User: One feature stands out on this target: a glutamate partway along a β-strand, with a valine and a histidine as its near neighbours on that strand. What would a nanobody need in order to sit there? These are the sequences.

Target, DUF3630 domain-containing protein from Chitinophagaceae: MKPFEYSTFTETVISEDGNLQDFYRLANVLSKTRHVHLMSKEDDAIVVEWHYKYRGDALSLQYSVYNGVTLLYNGKDKKNADKIAGRLRNG
Starting nanobody: QVQLQESGGGLVQPGGSLRLSCAASGDISLLYAAGWYRQSPGKQRELVATIFRGSPLPHVYSVKGRFTISRENAKNAWYLQMNSLKPEDTGVYYCHARRYLPHSSWGQGTQVTVSS

Predicted starting complex, target first:
Amino acid sequence: MKPFEYSTFTETVISEDGNLQDFYRLANVLSKTRHVHLMSKEDDAIVVEWHYKYRGDALSLQYSVYNGVTLLYNGKDKKNADKIAGRLRNG
Amino acid sequence: QVQLQESGGGLVQPGGSLRLSCAASGDISLLYAAGWYRQSPGKQRELVATIFRGSPLPHVYSVKGRFTISRENAKNAWYLQMNSLKPEDTGVYYCHARRYLPHSSWGQGTQVTVSS
């Protein structure tokens, strides 16, 4: 059995050309989203990655200079990831 | 989890050179970031150089071209060549690695002292 690596994560691009200001704006949208709770932050000069729980599932918002803003989801119900991604793209 | 161990630190005169090595457990080709940070007394840890998704980042620096990062996948290691060292480069140097969840891994640090 493979551990919890690529097969357990969905990576969704939210803003391909997004910058760090976009990341903080979208992080604020997540903090105002029902059932989403900020758990930890891992920030450095390369990647800014904030880790959340959404209805018990792991959810992370990541910014990098190469990938813009992306959403990482580690849960069984892809509908939850799609719902959050839609919210972030719209607003 | 990746375990990291630095080596190559020491005492050197201004203008001198040092080469730091980071030995990693496991296949470093699976890391999306492998790099070096430093911390001087009384300051926050700062990024020195990194290889991000296979390439050195052109804009992640505080040392203005005096340091060069390289990677050697066959030896599970990456390196920091430090040239034209200055007293302000004195500090503890940490190797750092990132992979997709879980998060970053850090070495324990190696001291670099630039002094006459």
């Amino acid at each position: 059995m493979k551990p919890f690596e690529y097969s357990t994560f969905t990576e969704t691009v939210i803003s391909e050309d997004g910058n760090l200001q976009d990341f903080y704006r979208l992080a604020n949208v997540l903090s105002k989203t029902r059932h989403v709770h900020l758990m930890s932050k891992e920030d450095d000069a390369i990647v800014v990655e904030w880790h959340y729980k959404y209805r018990g599932d792991a959810l992370s918002l990541q910014y990098s200079v190469y990938n813009g803003v992306t959403l990482l989801y580690n849960g069984k119900d892809k509908k939850n990831a799609d719902k959050i991604a839609g919210r972030l793209r719209n607003g | 989890q990746v375990q990291l161990q630095e080596s190559g630190g020491g005492l050197v005169q201004p203008g001198g050179s040092l080469r730091l090595s980071c030995a990693a457990s496991g296949d470093i080709s699976l890391l999306y970031a492998a790099g070096w940070y430093r911390q001087s007394p009384g300051k926050q840890r700062e990024l020195v150089a990194t290889i991000f998704r296979g390439s050195p980042l052109p804009h992640v620096y505080s040392v203005k071209g005096r340091f060069t990062i390289s990677r050697e996948n066959a030896k599970n290691a990456w390196y920091l060549q430090m040239n034209s060292l200055k007293p302000e480069d004195t500090g503890v140097y940490y190797c750092h690695a990132r992979r997709y969840l879980p998060h970053s891994s850090w070495g324990q640090g190696t001291q670099v002292t630039v002094s006459s």

Reply: That glutamate is the target's E49, between V47 and H51. Around it lie greasy residues such as I46 and L59, polar ones such as Q62 and S64, and more acids, E42 and D44. All the structures and binding outcomes discussed here are computed from modelled interfaces; none has been measured.

User: Take the starting nanobody as the parent. What does Y32V/R98L do, with one substitution in CDR1 and one in CDR3?

Reply: The parent has no pose the model trusts, so what the binder's Y32 and R98 touch is unknown. Valine removes an aromatic ring and a hydroxyl; leucine removes a positive charge. The modelled interaction gets weaker, and the variant has no reliable pose either. The loss of R98's charge near an acidic site may matter, but no contacts are available to test that.

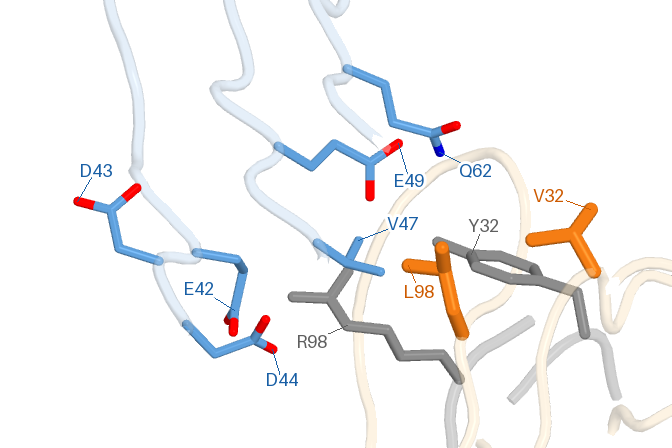
Y32V/R98L, with old side chains in gray, new ones in orange and target residues including E42, D44 and E49 in blue. In every panel, a dashed line is a polar contact in that particular model; the description keeps to bonds found in a majority of the models.

User: And L30Y/H96K/Y100I, from the same parent?

Reply: L30 is in CDR1, H96 and Y100 in CDR3, and their contacts are equally unknown. This variant adds a ring at 30, puts a lysine at 96 and takes a ring away at 100. Its modelled interaction is weaker than the parent's. Again there is no dependable pose, so the three effects can't be separated or explained.

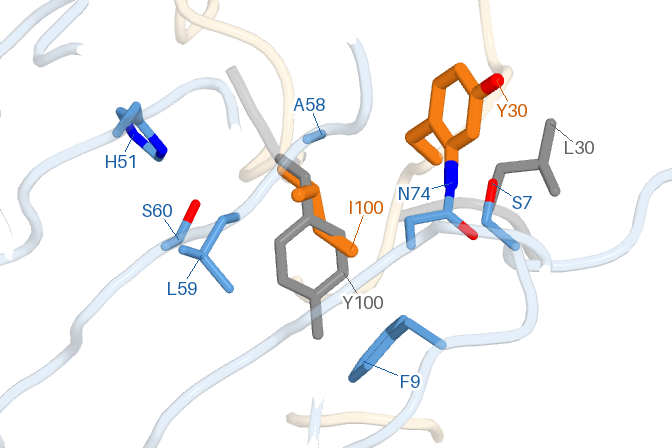
L30Y and Y100I, with the old binder laid onto the new pose, near target residues F9, H51, L59 and S60.

User: What about CDR2, with F52L/S55E?

Reply: Here a flat aromatic becomes a branched aliphatic, and a small polar residue becomes an acid. Neither old residue has a trustworthy contact to report. Once more the prediction is a weaker interaction. The new acid could be unwelcome on a target face that already carries several, though without a settled pose that is only a guess.

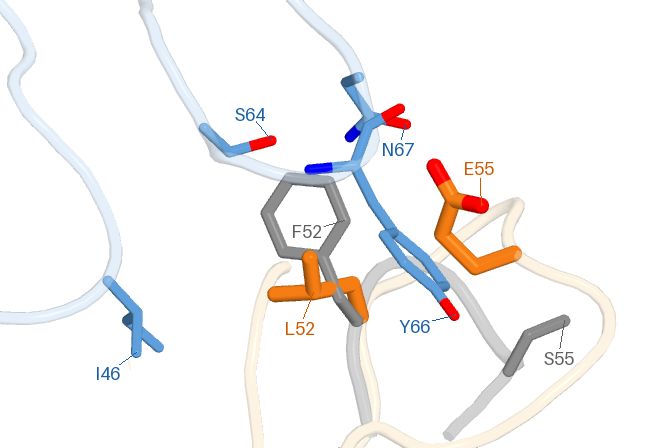
F52L/S55E, with the old binder laid onto the new pose, near target residues I46, S64, Y66 and N67.

User: The parent is still the starting nanobody. Suppose CDR3 changes instead, with L101F/H103P?

Reply: L101 and H103 have no known contacts in the parent. The modelled interaction gets stronger, and this variant becomes the new parent. A usable pose now appears: the binder's F101 lies against the target's F9, A58, S60, L72, Y73 and N74, while P103 only grazes E42. A likely reason is that a large aromatic suits this mostly greasy patch, though P103 arrived with it.

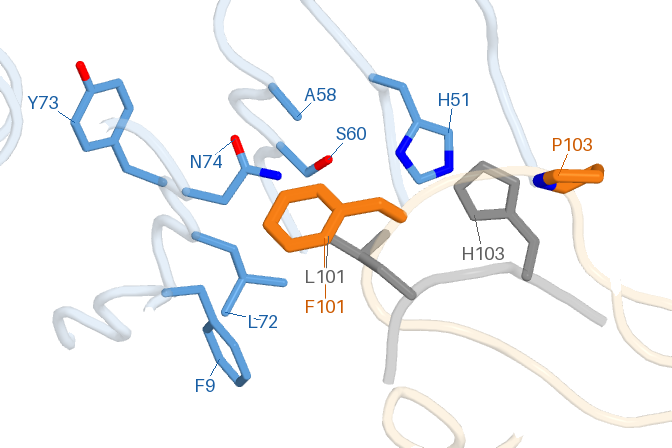
L101F/H103P, with target residues F9, A58, L72 and Y73 among those drawn.

User: With F101 and P103 in the parent, what happens to F52P/F101E?

Reply: F52 rests on the target's V47 and S64, and F101 fills the patch around F9 and L72. Proline shrinks the first side chain and glutamate charges the second. The modelled interaction becomes much weaker, and the reliable pose is gone. A negative charge probably fits poorly beside F9 and L72, but F52P may share the blame.

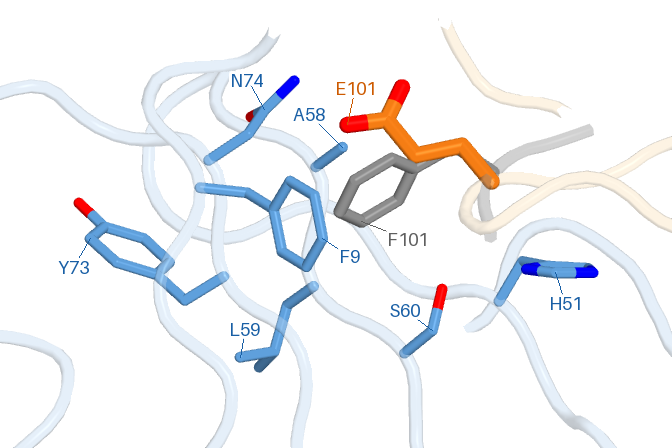
F101E, with the variant laid onto the earlier design's pose, near target residues F9, A58, L59 and Y73.

User: Same parent, now S29N/L31K in CDR1 with S104G in CDR3?

Reply: S29 sits against the target's Y6, and L31 lightly meets F4. S104 hydrogen-bonds to E42 through both its backbone and its side chain. The result is a much weaker modelled interaction with no trusted pose. Glycine has no side chain to keep one of the E42 bonds, which may contribute; the three substitutions can't be told apart.

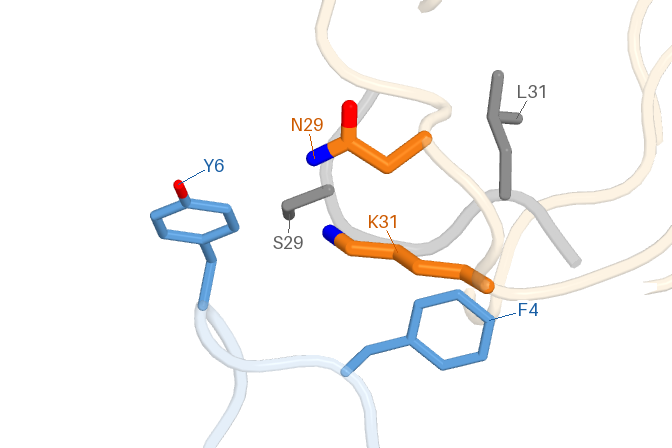
S29N and L31K, with the variant laid onto the earlier design's pose, near target residues F4 and Y6.

User: And Y32F/F52Y, which moves a hydroxyl from CDR1 to CDR2?

Reply: Y32 hydrogen-bonds to the target's E49 and Q62 and also lies against E49, while F52 touches V47 and S64. The modelled interaction gets stronger, so both substitutions are carried forward. F32 now rests on V47. Y52 keeps its old contacts, adds I46 and Y66, and hydrogen-bonds to S64 and N67. Tyrosine's mix of ring and hydroxyl probably suits that mixed surface, though the pair was judged together.

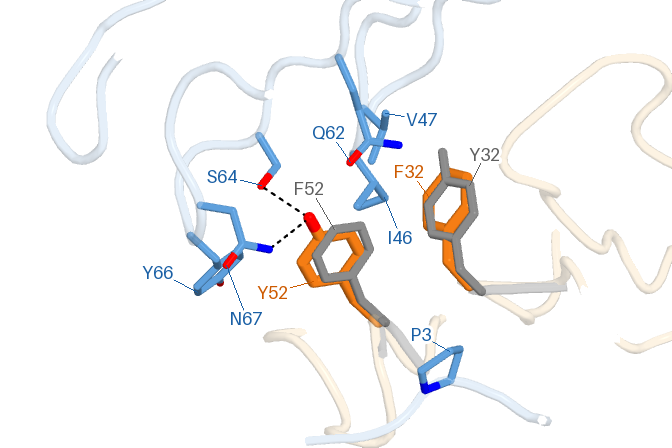
Y32F/F52Y, with target residues I46, V47, S64, Y66 and N67 among those drawn.

User: From that parent, what does Y52N/L57R do?

Reply: Both positions are in CDR2. Y52 has the contacts just described, and L57 lies against the target's I46 and Y66. The variant loses its dependable pose, and its modelled interaction is much weaker. Asparagine is too small to replace tyrosine's ring, and arginine brings charge to a greasy contact; either could be the cause.

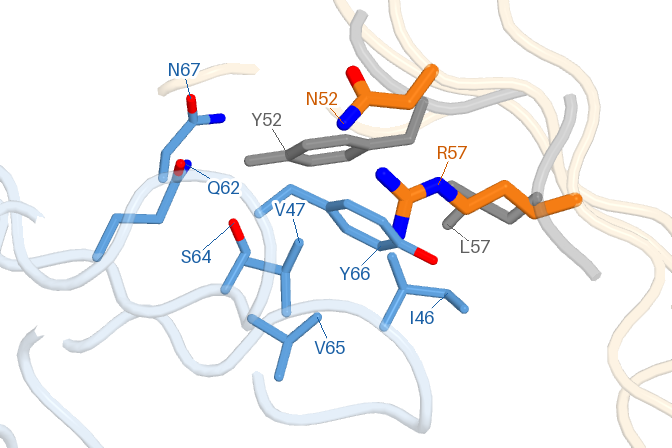
Y52N/L57R, with the variant laid onto the earlier design's pose, near target residues I46, V47, S64, Y66 and N67.

User: How about L30G/L31I in CDR1, plus P102S in CDR3?

Reply: In the parent, L30 rests on the target's F9, L31 on F4 and P102 on H51. Strikingly, the modelled interaction gets stronger, and all three substitutions stay. G30 only brushes F4, I31 has no steady contact, and S102 lightly meets E42 and H51. Elsewhere, F32 gains Q62 and F101 gains L59, while R98 loses a hydrogen bond to E42's backbone. These contacts don't account for the improvement.

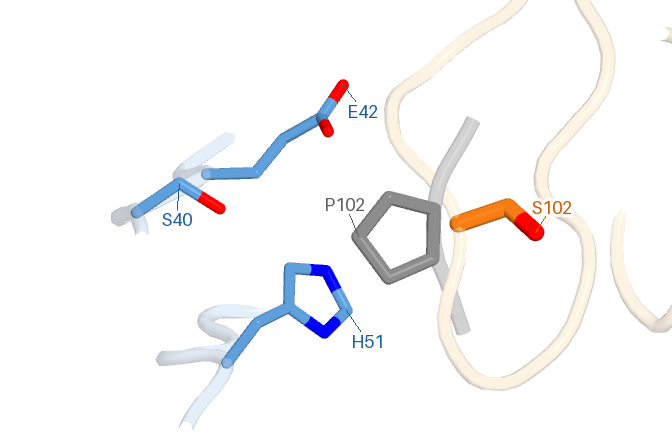
P102S, with target residues S40, E42 and H51.

User: With those in the parent, what about A33S/Y52F/R53L?

Reply: A33 lightly touches the target's I46. Y52 rests on I46, V47 and Y66 and hydrogen-bonds to S64 and N67, and R53 forms a salt bridge with E11. The modelled interaction turns much weaker, with no reliable pose. Losing Y52's hydroxyl probably costs the polar contacts. An earlier parent held a pose with F52, however, so that loss alone seems unlikely to explain the whole drop.

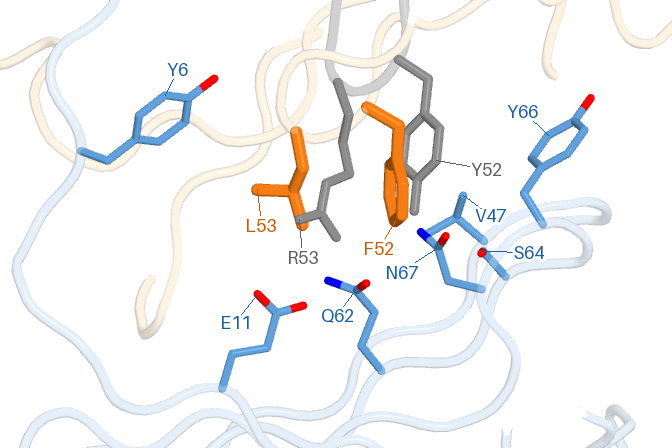
Y52F and R53L, with target residues E11, V47, S64, Y66 and N67 among those drawn.

User: Staying in CDR1, what does G30D/F32L do?

Reply: G30 barely meets the target's F4, and F32 lies against V47 and Q62. The modelled interaction gets weaker, even though D30 gains several contacts: a backbone-to-backbone hydrogen bond with E5, packing on Y6 and S7, and hydrogen bonds to S7. L32 keeps V47 but drops Q62. One possible reason is the aspartate's negative charge so close to E5, but the loss of the ring at 32 came with it.

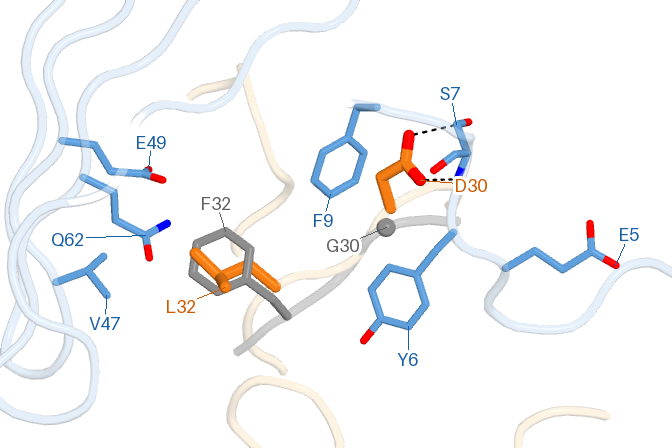
G30D/F32L, with target residues E5, Y6, S7, V47 and Q62 among those drawn.

User: And A33L/P58I, where CDR1 and CDR2 each get a bulkier aliphatic?

Reply: A33 only grazes the target's I46, and P58 only grazes Y66. The modelled interaction gets stronger, and the variant becomes the parent. L33 now lies against I46 and V47, whereas I58 has no steady contact. The larger greasy side chain at 33 is the likelier contributor, though P58I hasn't been separated from it.

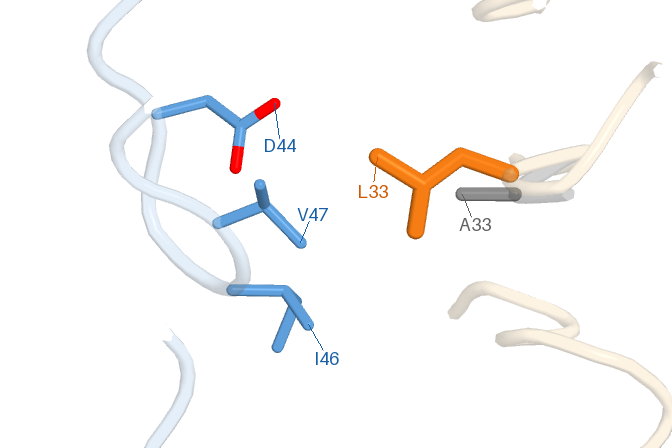
A33L, with target residues D44, I46 and V47.

User: From this parent, what about S29D/H59M/F101H?

Reply: S29 sits against the target's K2, H59 skims A45 and I46, and F101 covers F9, A58, L59, S60, L72, Y73 and N74. The modelled interaction becomes much weaker. H101 keeps F9 and A58, and it gains H51 and hydrogen bonds to E49 and S60, but it leaves L59, L72, Y73 and N74. M59 rests on I46, D29 has only light contacts, and Y52 loses S64. Histidine is smaller and more polar than phenylalanine, which may explain the lost greasy coverage.

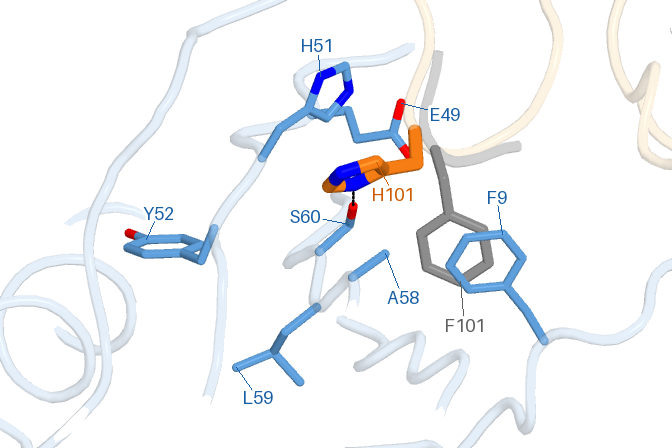
F101H, with target residues F9, E49, H51, A58, L59 and S60 among those drawn.

User: Same parent, F32L/Y100H?

Reply: F32 touches the target's V47 and Q62, and Y100 touches F9 and L72. The modelled interaction is weaker, yet both new residues keep those same partners. R53 even gains a hydrogen bond to Q62, while I31 loses its backbone pairing with F4. The contacts give no clear reason; all that is plain is that two aromatic rings became one smaller aliphatic and one smaller, more polar ring.

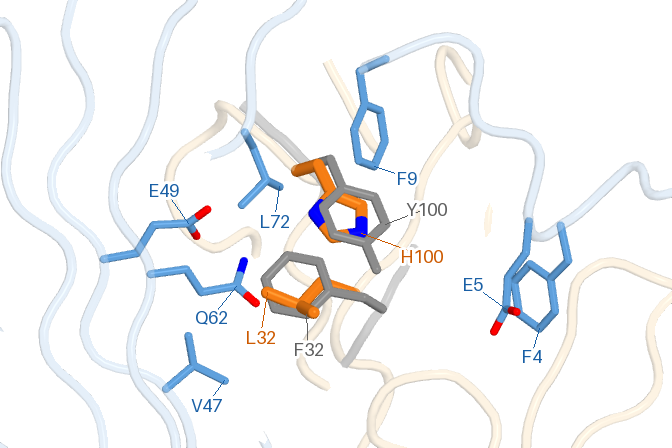
F32L/Y100H, with target residues F9, V47, Q62 and L72 among those drawn.

User: Then R53G/L57R in CDR2?

Reply: R53 makes the salt bridge with the target's E11, and L57 lies against I46 and Y66. This variant's modelled interaction is weaker than the parent's. G53 has no steady contact, and R57 keeps Y66 but leaves I46, while R98 gains a hydrogen bond to V47's backbone. Charge replacing a greasy side chain at 57 is a plausible cost, but the salt bridge went at the same time.

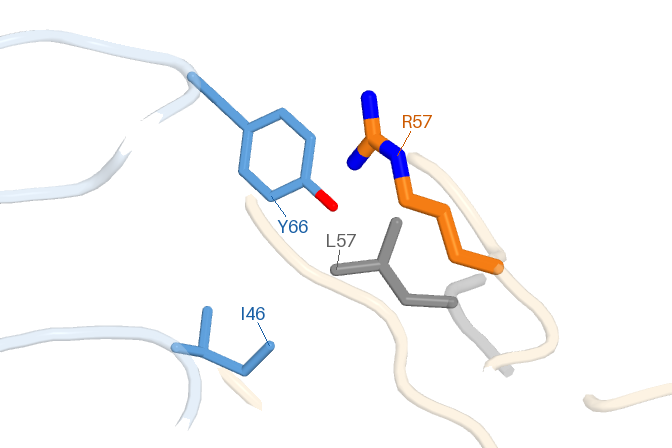
L57R, with target residues I46 and Y66.

User: What if R53G comes with P103H instead?

Reply: Again R53 gives up its bridge to the target's E11, while P103 starts out barely meeting E42. The modelled interaction is essentially unchanged, so the parent stays. H103 hydrogen-bonds to S40 and E42 and rests on E42, and I31 loses its backbone pairing with F4. The new polar contacts may offset the lost bridge, or neither may count for much.

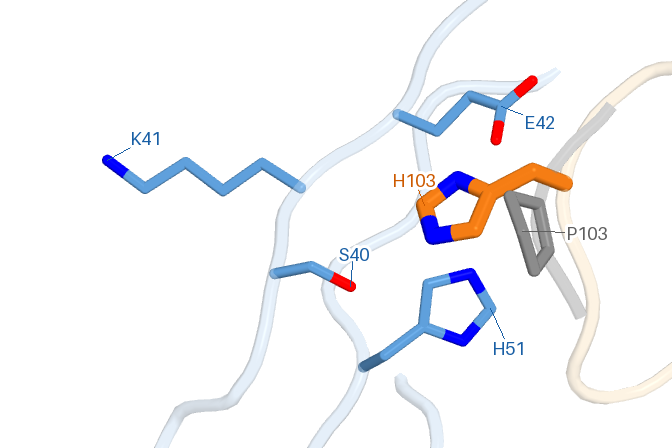
P103H, with target residues S40, K41, E42 and H51.

User: And L33T/R98Y, against that same parent?

Reply: L33 lies against the target's I46 and V47. R98 rests on E42 and makes salt bridges with E42, D44 and E49, the glutamate we began with. The modelled interaction gets weaker. T33 just touches F4. Y98 hydrogen-bonds to D44 and packs on D44, I46 and V47, and F32, H59 and S102 each pick up a contact. Tyrosine can't supply the positive charge that paired with three acids, a likely cost, though L33T may add to it.

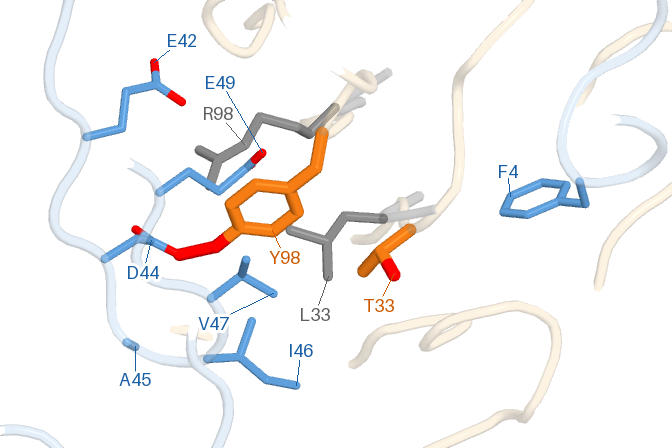
L33T/R98Y, with target residues E42, D44, I46, V47 and E49 among those drawn.

User: Which variant comes out best overall, then?

Reply: The one that introduced A33L/P58I, on top of the earlier gains. Compared with the starting nanobody it carries L30G, L31I, Y32F, A33L, F52Y, P58I, L101F, P102S and H103P. Its modelled interaction is much stronger than the start's, and its predicted interface is moderately confident.

Best design: QVQLQESGGGLVQPGGSLRLSCAASGDISGIFLAGWYRQSPGKQRELVATIYRGSPLIHVYSVKGRFTISRENAKNAWYLQMNSLKPEDTGVYYCHARRYFSPSSWGQGTQVTVSS

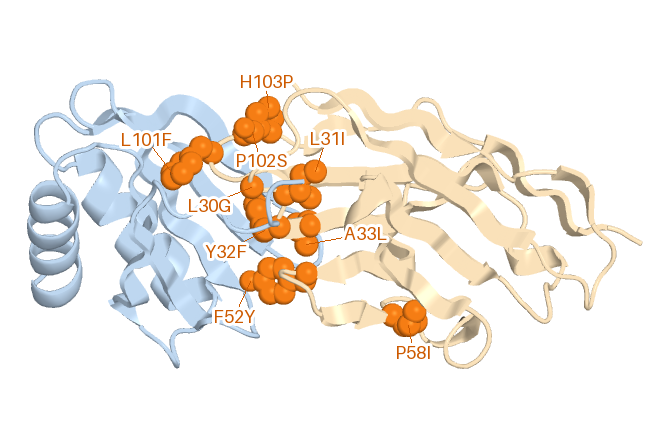
The whole final complex, with the target in pale blue, the binder in pale orange and the side chains that differ from the start as orange spheres.

User: So what does this target want from a binder?

Reply: The predictions favor a large aromatic at 101, where phenylalanine covers F9, L59, L72 and Y73; glutamate and histidine there both came with much weaker variants. They favor tyrosine at 52, whose ring meets I46, V47 and Y66 while it hydrogen-bonds to S64 and N67. Leucine suits 33 and 57, against I46 and its neighbours, and arginine at 57 is best avoided. At 98, arginine answers the acids E42, D44 and E49, and both uncharged replacements went with weaker variants. Phenylalanine at 32 looks better than leucine, and tyrosine at 100 is worth keeping.

Doubt remains, because every variant combined substitutions. The bridge from R53 to E11 may be dispensable, since glycine there left one variant about level. An acid at 30 is unpromising despite its added contacts, a reminder that more contacts don't guarantee a stronger prediction.